The binder covers a largely helical surface of MtaR, a bacterial LysR-family regulator of methionine biosynthesis and transport. Glutamates and arginines lie there among glutamines and hydrophobic side chains. The binder is an antibody Fv with a heavy and a light chain.

Target sequence: MTLQQLKYAIEVANRGSMNEAAKRLFISQPSLSNAMKDLEEELRITIFERTNKGISLSKEGAEFLAYARQVVEQAELLEARYLNAKPSPQHFSVSTQTMRSR

Starting design: VH: EVQLVESGPALVKPTQTLTLTCSFSGFSLSDLDLRISWIRQPPGKALEWLALIAGFIPPDYITYSSSLKTRLTISKDTSKSQVVLTMTNMDPVDTATYYCARVERDYVLSSAYLDLWGRGTLVTVSS VL: QPVLTQPPSASGTPGQRVTISCSGSSSNIGKRGASWYQQVPGTAPKLLIYGNDERPSGVPDRFSGSKSATSASLAISGLQSEDEADYYCAATEVSDIFGVVFGGGTKLTVL

In silico complex, binder last:
């Protein structure tokens, strides 16, 4: 199970269409369809159900996606922590004073 | 029909604490799907973001406007379909219309937007 | 200094095309894109555009959005008198995946 598969599943659910999701994700529809099939087989669940109106979520699928969003959001916050956690080095001010006294 | 409705006092005296409630109707939300933000707008002025509560693991993600964070507290009561904002030490400059709004995410861009807004409630802080 | 900068006003005549700009930074619009809100006087804001260019259901296709580098733009084609409103851009900072910061708003007048 990968973060990319989770992001794909979320977009398929949001669009209600494998083809529209693939367009937004800039990948082929067969690649997206195979990734969703692999995810469902790995977890032994049915996430998406085909209807005469397109794709809908199963009950298991809706529950899974609630957790999938959390996993993606945690990964994004992990990235954000390190993008924000890099202030100027503490010795920047000390290094400036040291350079001047040379 | 999906709605957000703000409720609270129309008039507050300076130094008092404001308590606002955002009530949801027309849908059921799990704790993990709940994402509510508060925004205010002084008369004739721009929108100002205040606070957010979102369902998260471990317990809830909460963030506040950096300039107001010492005065704000946000909480939820999922059993009542409500989110509550408390703002301490009210001042006449805090006179504004207060909105709650539902936060949705765009997972392609990793961003947030406000897809559903309450009608707002005017709070006047009179000296 | 506002995080997102919009012109305070814009104007156009019925039938014309108007654009409203929003200047941000690499840490907001550049990375996360923009959303746009319409506020008719005396009413709550309404979502017009999310994800730079996505229209929610019920928003007419004469409203369109775009992004270039760290700036966003809202275009209104076929301008109508009911388009007279305040328009706000908004963005998410890379540091807060749920947060939304607003521009100062643009008052659009239909002449």
């Amino acid at each position: 199970m990968t973060l990319q598969q989770l992001k794909y599943a979320i977009e398929v659910a949001n669009r209600g269409s494998m083809n529209e999701a693939a367009k937004r994700l800039f990948i082929s529809q067969p690649s997206l369809s195979n990734a969703m099939k692999d995810l469902e087989e790995e977890l032994r669940i049915t996430i998406f159900e085909r209807t005469n109106k397109g794709i809908s979520l199963s009950k298991e699928g809706a529950e899974f996606l609630a957790y999938a969003r959390q996993v993606v959001e945690q990964a994004e916050l992990l990235e954000a922590r390190y993008l924000n956690a890099k202030p100027s080095p503490q010795h920047f001010s000390v290094s400036t004073q040291t350079m001047r006294s040379r | 029909e999906v709605q957000l409705v703000e409720s609270g006092p129309a008039l507050v005296k300076p130094t008092q604490t404001l308590t606002l409630t955002c009530s949801f109707s027309g849908f059921s939300l799990s704790d993990l799907d709940l994402r509510i933000s508060w925004i205010r707008q002084p008369p004739g002025k721009a929108l100002e973001w205040l606070a957010l509560i979102a369902g998260f693991i471990p317990p809830d993600y909460i963030t506040y406007s950096s300039s107001l964070k010492t005065r704000l507290t946000i909480s939820k009561d999922t059993s009542k379909s409500q989110v509550v904002l408390t703002m301490t030490n009210m001042d006449p400059v805090d006179t504004a219309t207060y909105y709650c709004a539902r936060v949705e995410r765009d997972y392609v861009l990793s961003s947030a937007y406000l897809d559903l807004w309450g009608r707002g409630t005017l709070v006047t802080v009179s000296s | 200094q506002p995080v997102l900068t919009q012109p305070p006003s814009a104007s156009g005549t019925p039938g014309q095309r108007v654009t409203i700009s929003c200047s941000g930074s690499s840490s907001n619009i550049g990375k996360r894109g923009a959303s746009w809100y319409q506020q008719v006087p005396g009413t709550a804001p309404k979502l017009l555009i999310y994800g730079n260019d996505e229209r929610p259901s019920g928003v007419p296709d004469r409203f369109s959005g775009s992004k270039s580098a760290t700036s966003a733009s809202l275009a209104i084609s076929g301008l109508q008198s009911e388009d007279e409103a305040d328009y706000y851009c908004a963005a998410t900072e890379v540091s807060d995946i749920f947060g939304v910061v607003f521009g100062g708003g643009t008052k659009l007048t239909v002449l």

Every structure here, and every gain, loss or unchanged result, is estimated by computation rather than measured. Numbering runs sequentially along each chain. Binder residues are marked heavy or light, and all others belong to the target. Each round starts from the best design so far, called the parent, and is compared with it.

## Round 1: heavy Y107T, light S95L

Heavy Tyr107 rests against target Ile10, Arg69, Val72 and Glu73 and hydrogen-bonds to Glu73, while light Ser95 grazes Ala80 and Asn84. What happens with threonine and leucine in their places?

The modelled interface deteriorates, and the parent stays. Light Leu95 packs against Ala80 and Asn84, but heavy Thr107 keeps only Ile10 and the binder shifts. Losing the ring probably outweighs the new packing, though neither change is tested alone.

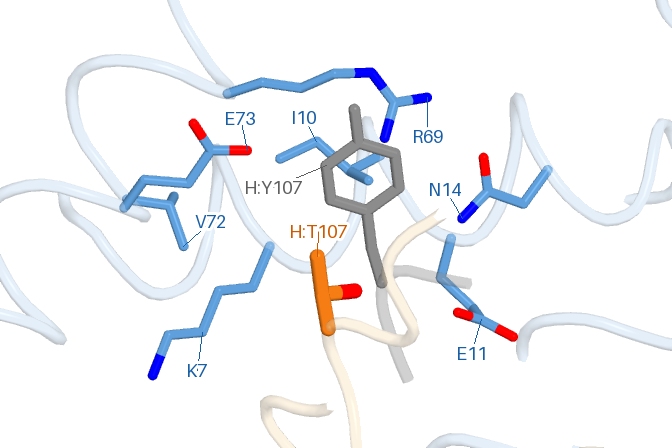
Heavy Y107T near target Ile10, Arg69, Val72 and Glu73, with the old side chain gray, the new one orange and target residues blue. Here and below, any dashes link polar atoms that lie close in one sampled model; only those that persist from model to model count as bonds in the text.

## Round 2: heavy G55W, light F98V

The backbone of heavy Gly55 hydrogen-bonds to target Gln70, and light Phe98 lies against Glu73. How does enlarging one and shrinking the other play out?

The calculation disfavors the pair, and it is dropped. Heavy Trp55 keeps the backbone bond, but light Val98 hardly reaches Glu73. The binder moves, and Glu73 loses its packing with heavy Arg105 and its bond to heavy Tyr107. Either change could be responsible.

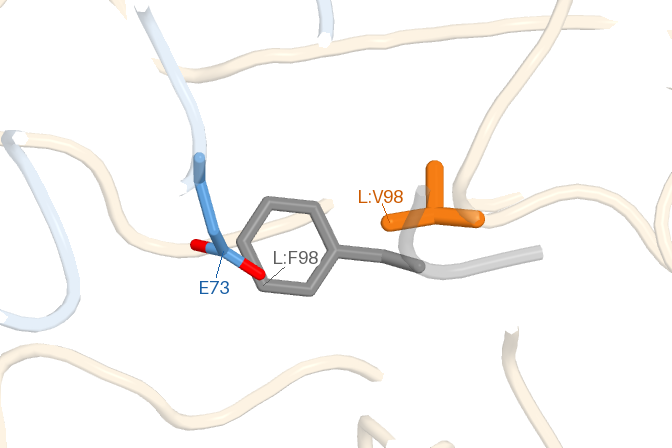
Light F98V beside target Glu73.

## Round 3: heavy I36V

Heavy Ile36 has no lasting contact with the target. Does trimming it to valine matter?

By the model, binding is about as likely as before, so the parent stays. The valine makes no steady contact either, and new packing between heavy Ser110 and target Glu76 brings no clear benefit.

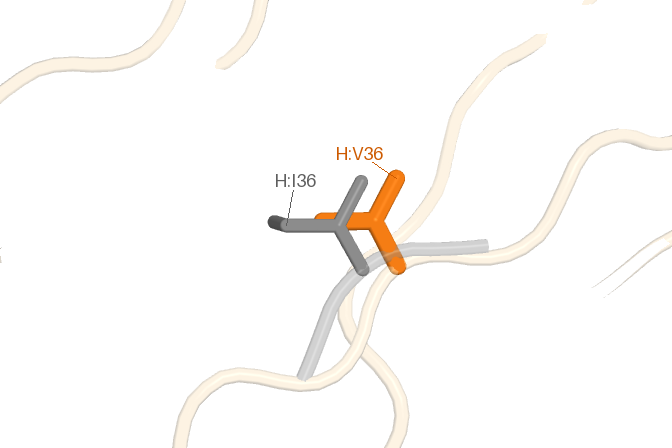
Heavy I36V, with no target residue near enough to draw.

## Round 4: heavy L32I, heavy G55S

Heavy Leu32 sits against target Tyr67 and Gln70, and heavy Gly55 bonds to Gln70 through its backbone. What do isoleucine and serine do here?

The modelled interface improves, and both changes enter the parent. Heavy Ile32 packs against Ala66, while heavy Ser55 only brushes Gln70 in this structure. Isoleucine branches closer to the backbone and may fit this helix better, but the credit cannot be divided.

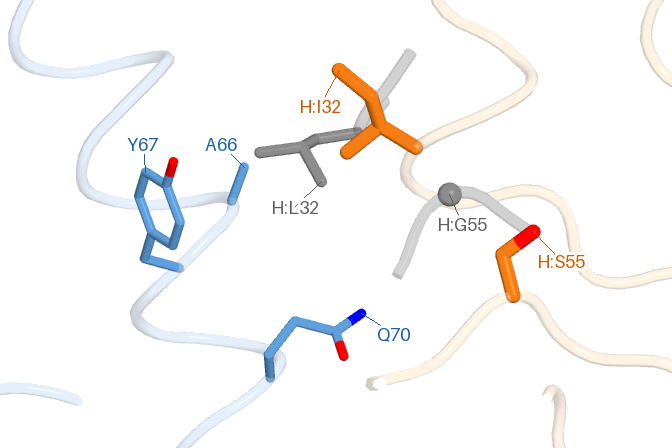
Heavy L32I and G55S with target Ala66, Tyr67 and Gln70.

## Round 5: heavy P59N

Heavy Pro59, in CDR-H2, makes no steady target contact. What follows when it becomes asparagine?

This design is more likely to bind, by the model, and becomes the parent. Heavy Asn59 hydrogen-bonds to the backbone of target Thr96, and the backbone of heavy Ile57 gains a bond to Gln74. The amide may help directly, or removing the rigid proline may let the loop settle.

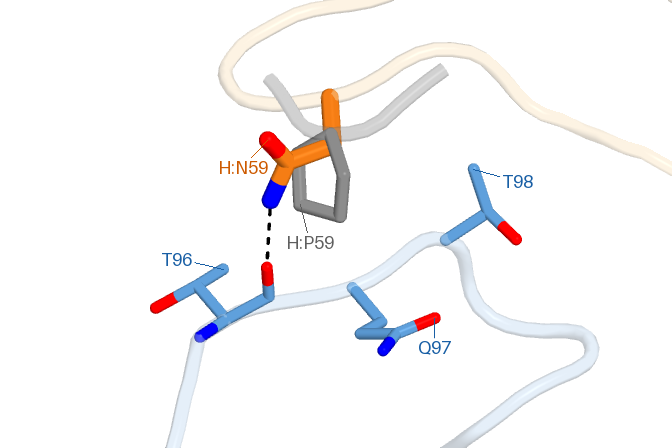
Heavy P59N near target Thr96, Gln97 and Thr98.

## Round 6: heavy N59G, heavy D106V

Heavy Asn59 bonds to the backbone of target Thr96, and heavy Asp106 forms a salt bridge with Arg24. How do glycine and valine compare?

They are strongly disfavored by the calculation and are discarded. Neither holds a steady contact. The binder shifts, with heavy Tyr107 leaving Val72 and heavy Val108 leaving Arg24, although light Asp53 now pairs with Arg24. Removing both polar anchors together is a plausible cause.

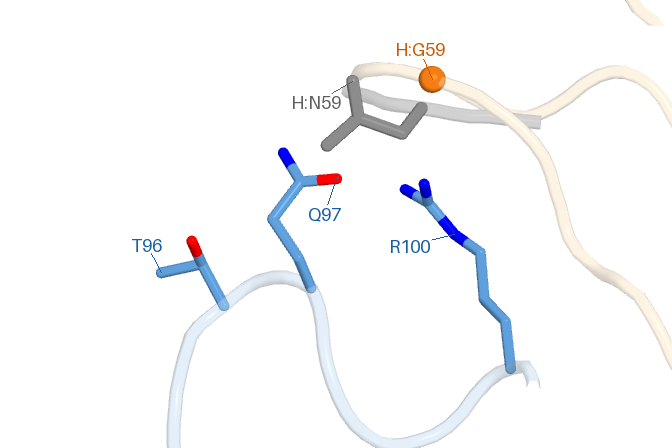
Heavy N59G near target Thr96, Gln97 and Arg100.

## Round 7: light E54D

Light Glu54 forms salt bridges with target Arg15 and Arg24 and also leans on Arg24. Does a shorter acid make a difference?

The modelled interface is essentially as good as before, and the parent is kept. Light Asp54 gives up the packing but holds both bridges, suggesting that charge matters more than length here.

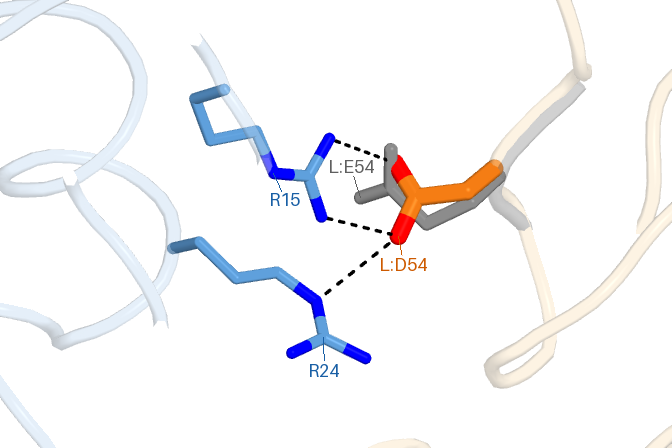
Light E54D with target Arg15 and Arg24.

## Round 8: light E54H

What if light Glu54, paired with target Arg15 and Arg24, becomes histidine?

The model makes binding less likely, so glutamate stays. Light His54 packs against Arg24 and hydrogen-bonds to it, and in the shifted complex light Tyr50 bonds to Arg15. Both salt bridges are gone, and a mostly neutral ring seems a poor substitute for an acid beside these arginines.

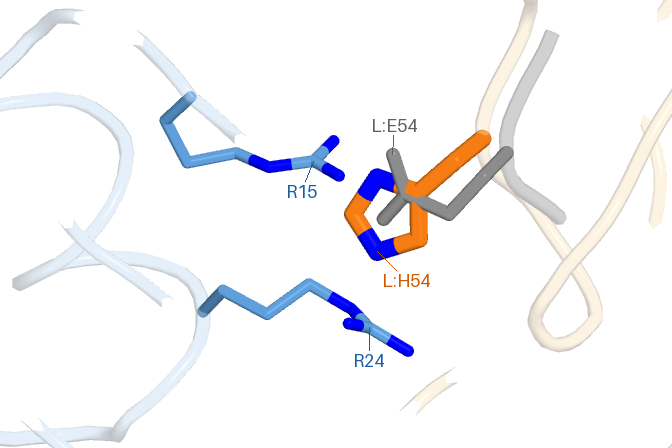
Light E54H with target Arg15 and Arg24.

## Round 9: heavy D106E

Heavy Asp106 pairs with target Arg24. What does lengthening this acid do?

The calculation disfavors it, and the parent stands. Heavy Glu106 still bridges to Arg24 but comes close to target Glu11, and light Glu54 loses its packing against Arg24. Repulsion between the neighbouring acids is the likely cost.

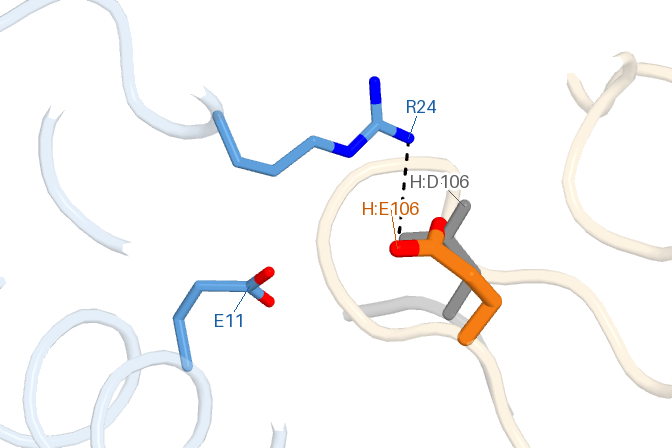
Heavy D106E with target Glu11 and Arg24.

## Round 10: heavy S55V

In the current parent, the backbone of heavy Ser55 hydrogen-bonds to target Gln70. How does valine fare?

The calculation has no clear preference, so serine remains. The binder shifts, yet heavy Val55 makes the same bond, presumably because a backbone contact does not need serine's hydroxyl.

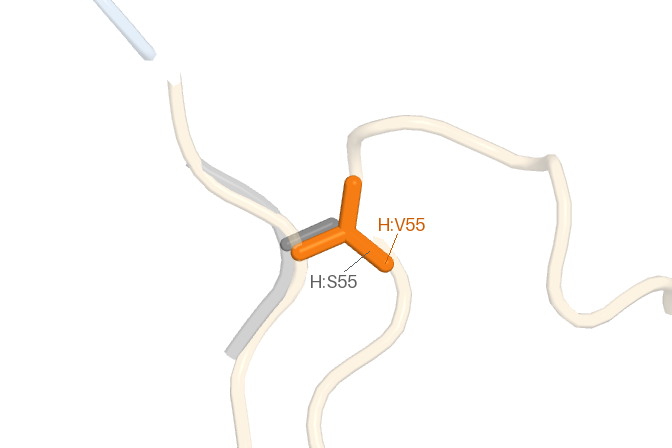
Heavy S55V, with no target residue close enough to show.

## Round 11: heavy D33N

Heavy Asp33 forms a salt bridge with target Arg69 in the parent. What comes of swapping its acid for an amide?

The change is favored by the calculation and carried forward. Heavy Asn33 hydrogen-bonds to the backbone of Ala66 and packs against Ala66 and Arg69. Unlike aspartate, an asparagine side chain can donate a hydrogen bond to a backbone carbonyl, and that close fit may be worth more than the charge pair.

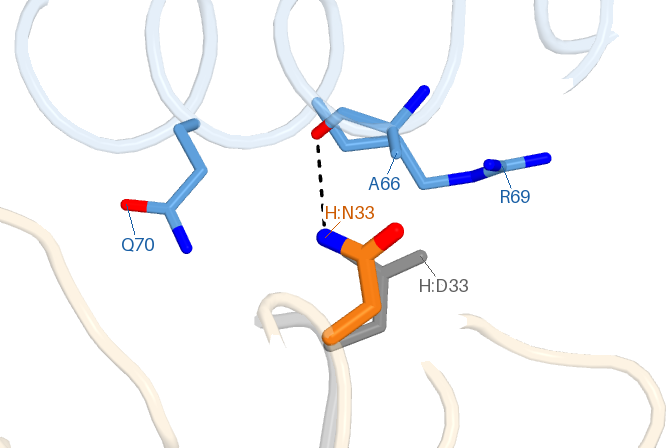
Heavy D33N with target Ala66, Arg69 and Gln70.

## Round 12: light I97Y, light V101E

Light Ile97 lies against target Glu73, Glu76 and Leu77, while light Val101 has no steady contact. What is the effect of tyrosine and glutamate?

The modelled interface deteriorates, and neither is kept. Light Tyr97 retains the packing and adds a hydrogen bond to Glu76, while light Glu101 makes no lasting contact. These contacts do not explain the result.

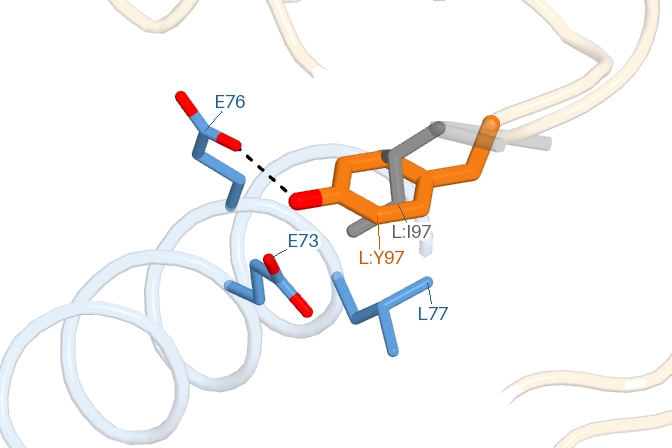
Light I97Y with target Glu73, Glu76 and Leu77.

## Round 13: heavy N33W, heavy L109Y

Heavy Asn33 bonds to target Ala66 and packs there and against Arg69, while heavy Leu109 skims Arg24. How do two aromatic replacements fare?

Binding becomes far less likely, by the model, and the parent stays. Heavy Trp33 keeps only the Ala66 packing, and heavy Tyr109 grazes Arg24 and Phe26. The binder shifts, and heavy Ile32 loses its hold on Ala66, Tyr67 and Gln70. Tryptophan's bulk may be displacing CDR-H1.

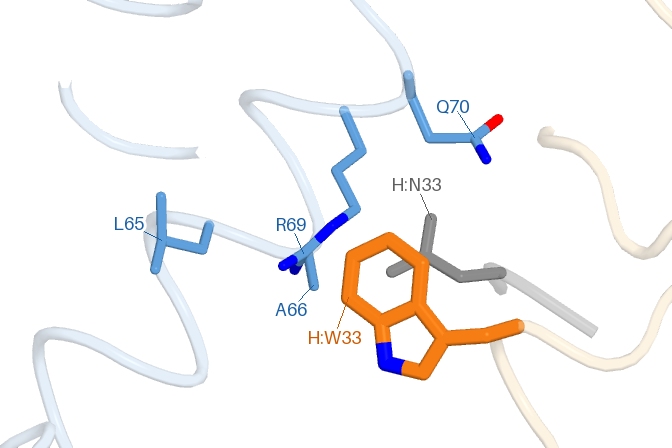
Heavy N33W with target Leu65, Ala66, Arg69 and Gln70.

## Round 14: heavy F56L, heavy L109P

Heavy Phe56 covers target Glu73, Gln74 and Leu77, and heavy Leu109 just reaches Arg24. What happens with leucine and proline, respectively?

The pair is disfavored by the calculation and set aside. Heavy Leu56 touches only Gln74, and heavy Pro109 has no steady contact. CDR-H3 finds some new partners as the binder moves, but heavy Asp106 and heavy Val108 both lose Arg24. The missing ring, the proline's backbone constraint or both could be at fault.

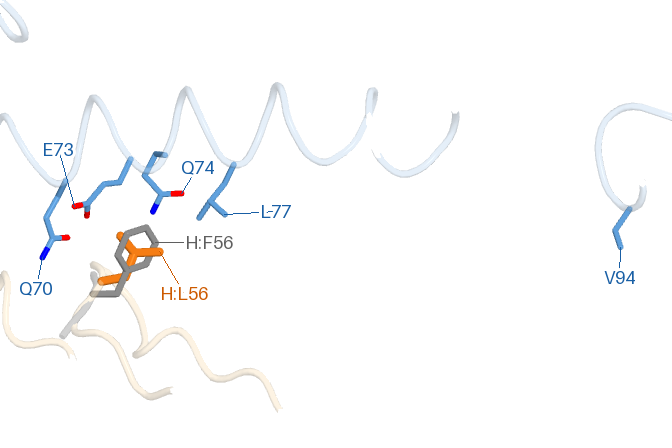
Heavy F56L near target Glu73, Gln74 and Leu77.

## Round 15: heavy Y107F

Heavy Tyr107 packs among target Ile10, Arg69, Val72 and Glu73 and hydrogen-bonds to Glu73. What if only its hydroxyl is removed?

The model finds binding about equally likely, and tyrosine stays. Heavy Phe107 loses the bond but keeps all the packing, while a shift lets heavy Arg105 bridge to Glu73. Alongside round 1, this suggests that the ring matters more than the hydroxyl.

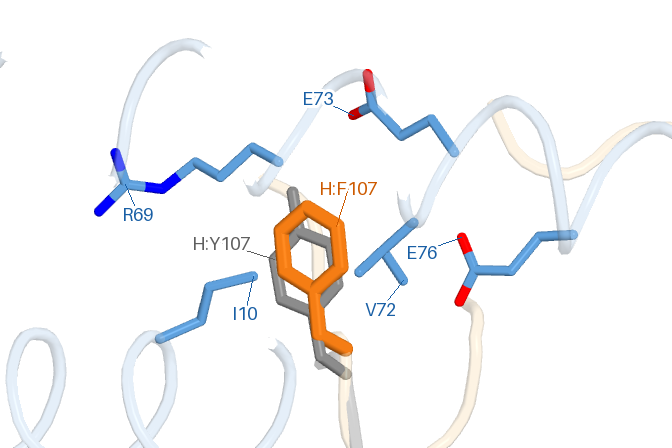
Heavy Y107F with target Ile10, Arg69, Val72 and Glu73.

## Round 16: heavy L29V

Heavy Leu29, in CDR-H1, has no persistent target contact. What does valine do there?

The modelled interface neither improves nor deteriorates appreciably, leaving the parent in place. The binder shifts, but heavy Val29 makes no steady contact either, which may explain the indifference.

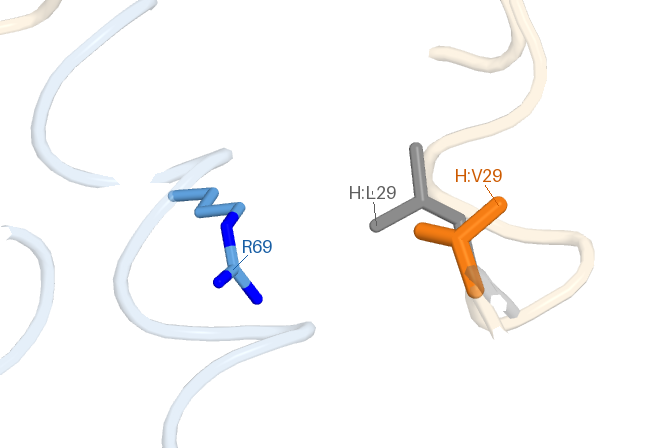
Heavy L29V with target Arg69.

## Round 17: heavy N33W, heavy L109E

Heavy Asn33 engages target Ala66 and Arg69, and heavy Leu109 brushes Arg24. How does tryptophan fare with glutamate as its companion?

The calculation strongly disfavors the combination, and it is dropped. Heavy Trp33 meets Ala66 and Gln70 without the hydrogen bond, and heavy Glu109 only grazes Arg24. As the binder moves, heavy Ile32 loses its packing with Tyr67, as does heavy Ser110 with Glu76. Tryptophan, shared with round 13, is the likelier cause, though it is never tested alone.

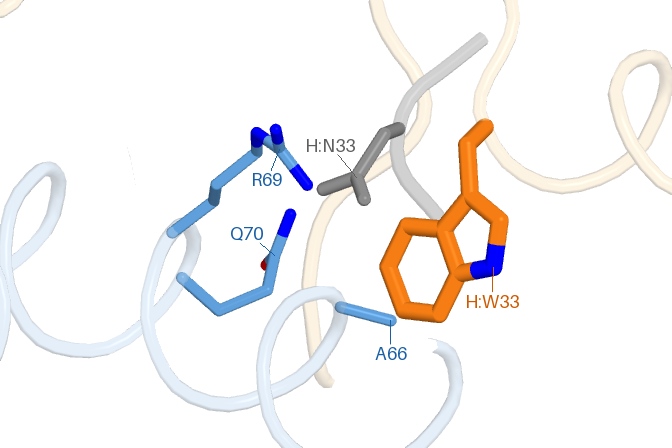
Heavy N33W with target Ala66, Arg69 and Gln70.

## Round 18: heavy R35A

Heavy Arg35 forms a salt bridge with target Glu73. What happens when alanine replaces it?

The design is less likely to bind, by the model, so arginine stays. Heavy Ala35 makes no steady contact and the binder shifts, suggesting that the bridge helps position it.

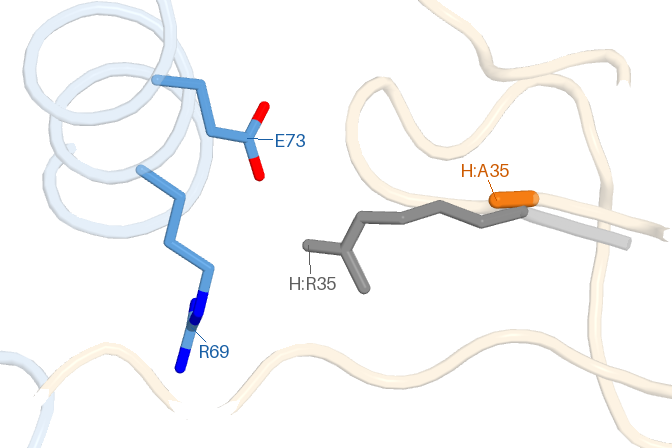
Heavy R35A with target Arg69 and Glu73.

## The resulting design

The best design is the parent from round 11, carrying heavy L32I, D33N, G55S and P59N. The calculation favors it over the start by a wide margin, and its interface is predicted with confidence.

Final sequence: VH: EVQLVESGPALVKPTQTLTLTCSFSGFSLSDINLRISWIRQPPGKALEWLALIASFIPNDYITYSSSLKTRLTISKDTSKSQVVLTMTNMDPVDTATYYCARVERDYVLSSAYLDLWGRGTLVTVSS VL: QPVLTQPPSASGTPGQRVTISCSGSSSNIGKRGASWYQQVPGTAPKLLIYGNDERPSGVPDRFSGSKSATSASLAISGLQSEDEADYYCAATEVSDIFGVVFGGGTKLTVL

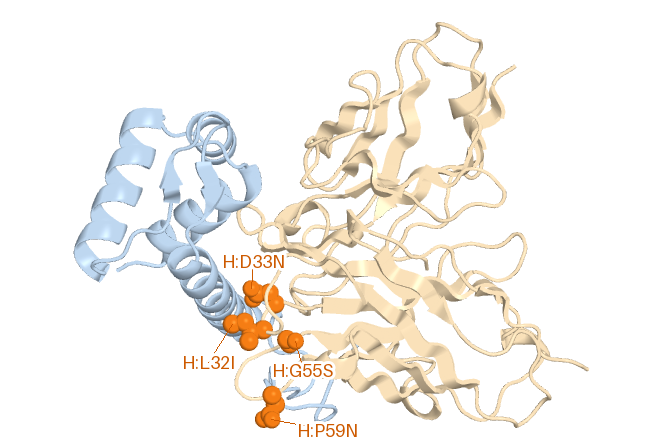
The whole final complex, with the target pale blue, the binder pale orange and side chains that differ from the start as orange spheres.

On this target, the predictions favor aromatic and hydrophobic packing along the helix from Ala66 to Leu77. Tyrosine or phenylalanine serves at heavy 107. Heavy Phe56, light Ile97 and light Phe98 also appear worth keeping, though that evidence comes from paired changes. Around Ala66 to Gln70, they favor heavy Asn33, along with heavy Ile32 combined with serine or valine at heavy 55. Asparagine is preferred to proline at heavy 59, although its bond to Thr96 is not among the final contacts.

The predictions also favor well-placed charges: heavy Arg35 facing target Glu73, either acid at light 54 facing Arg15 and Arg24, and the short heavy Asp106 beside Arg24. They argue against removing those charges, extending an acid toward target Glu11, shrinking the contacting rings to aliphatic or small polar side chains and, probably, crowding heavy 33 with tryptophan.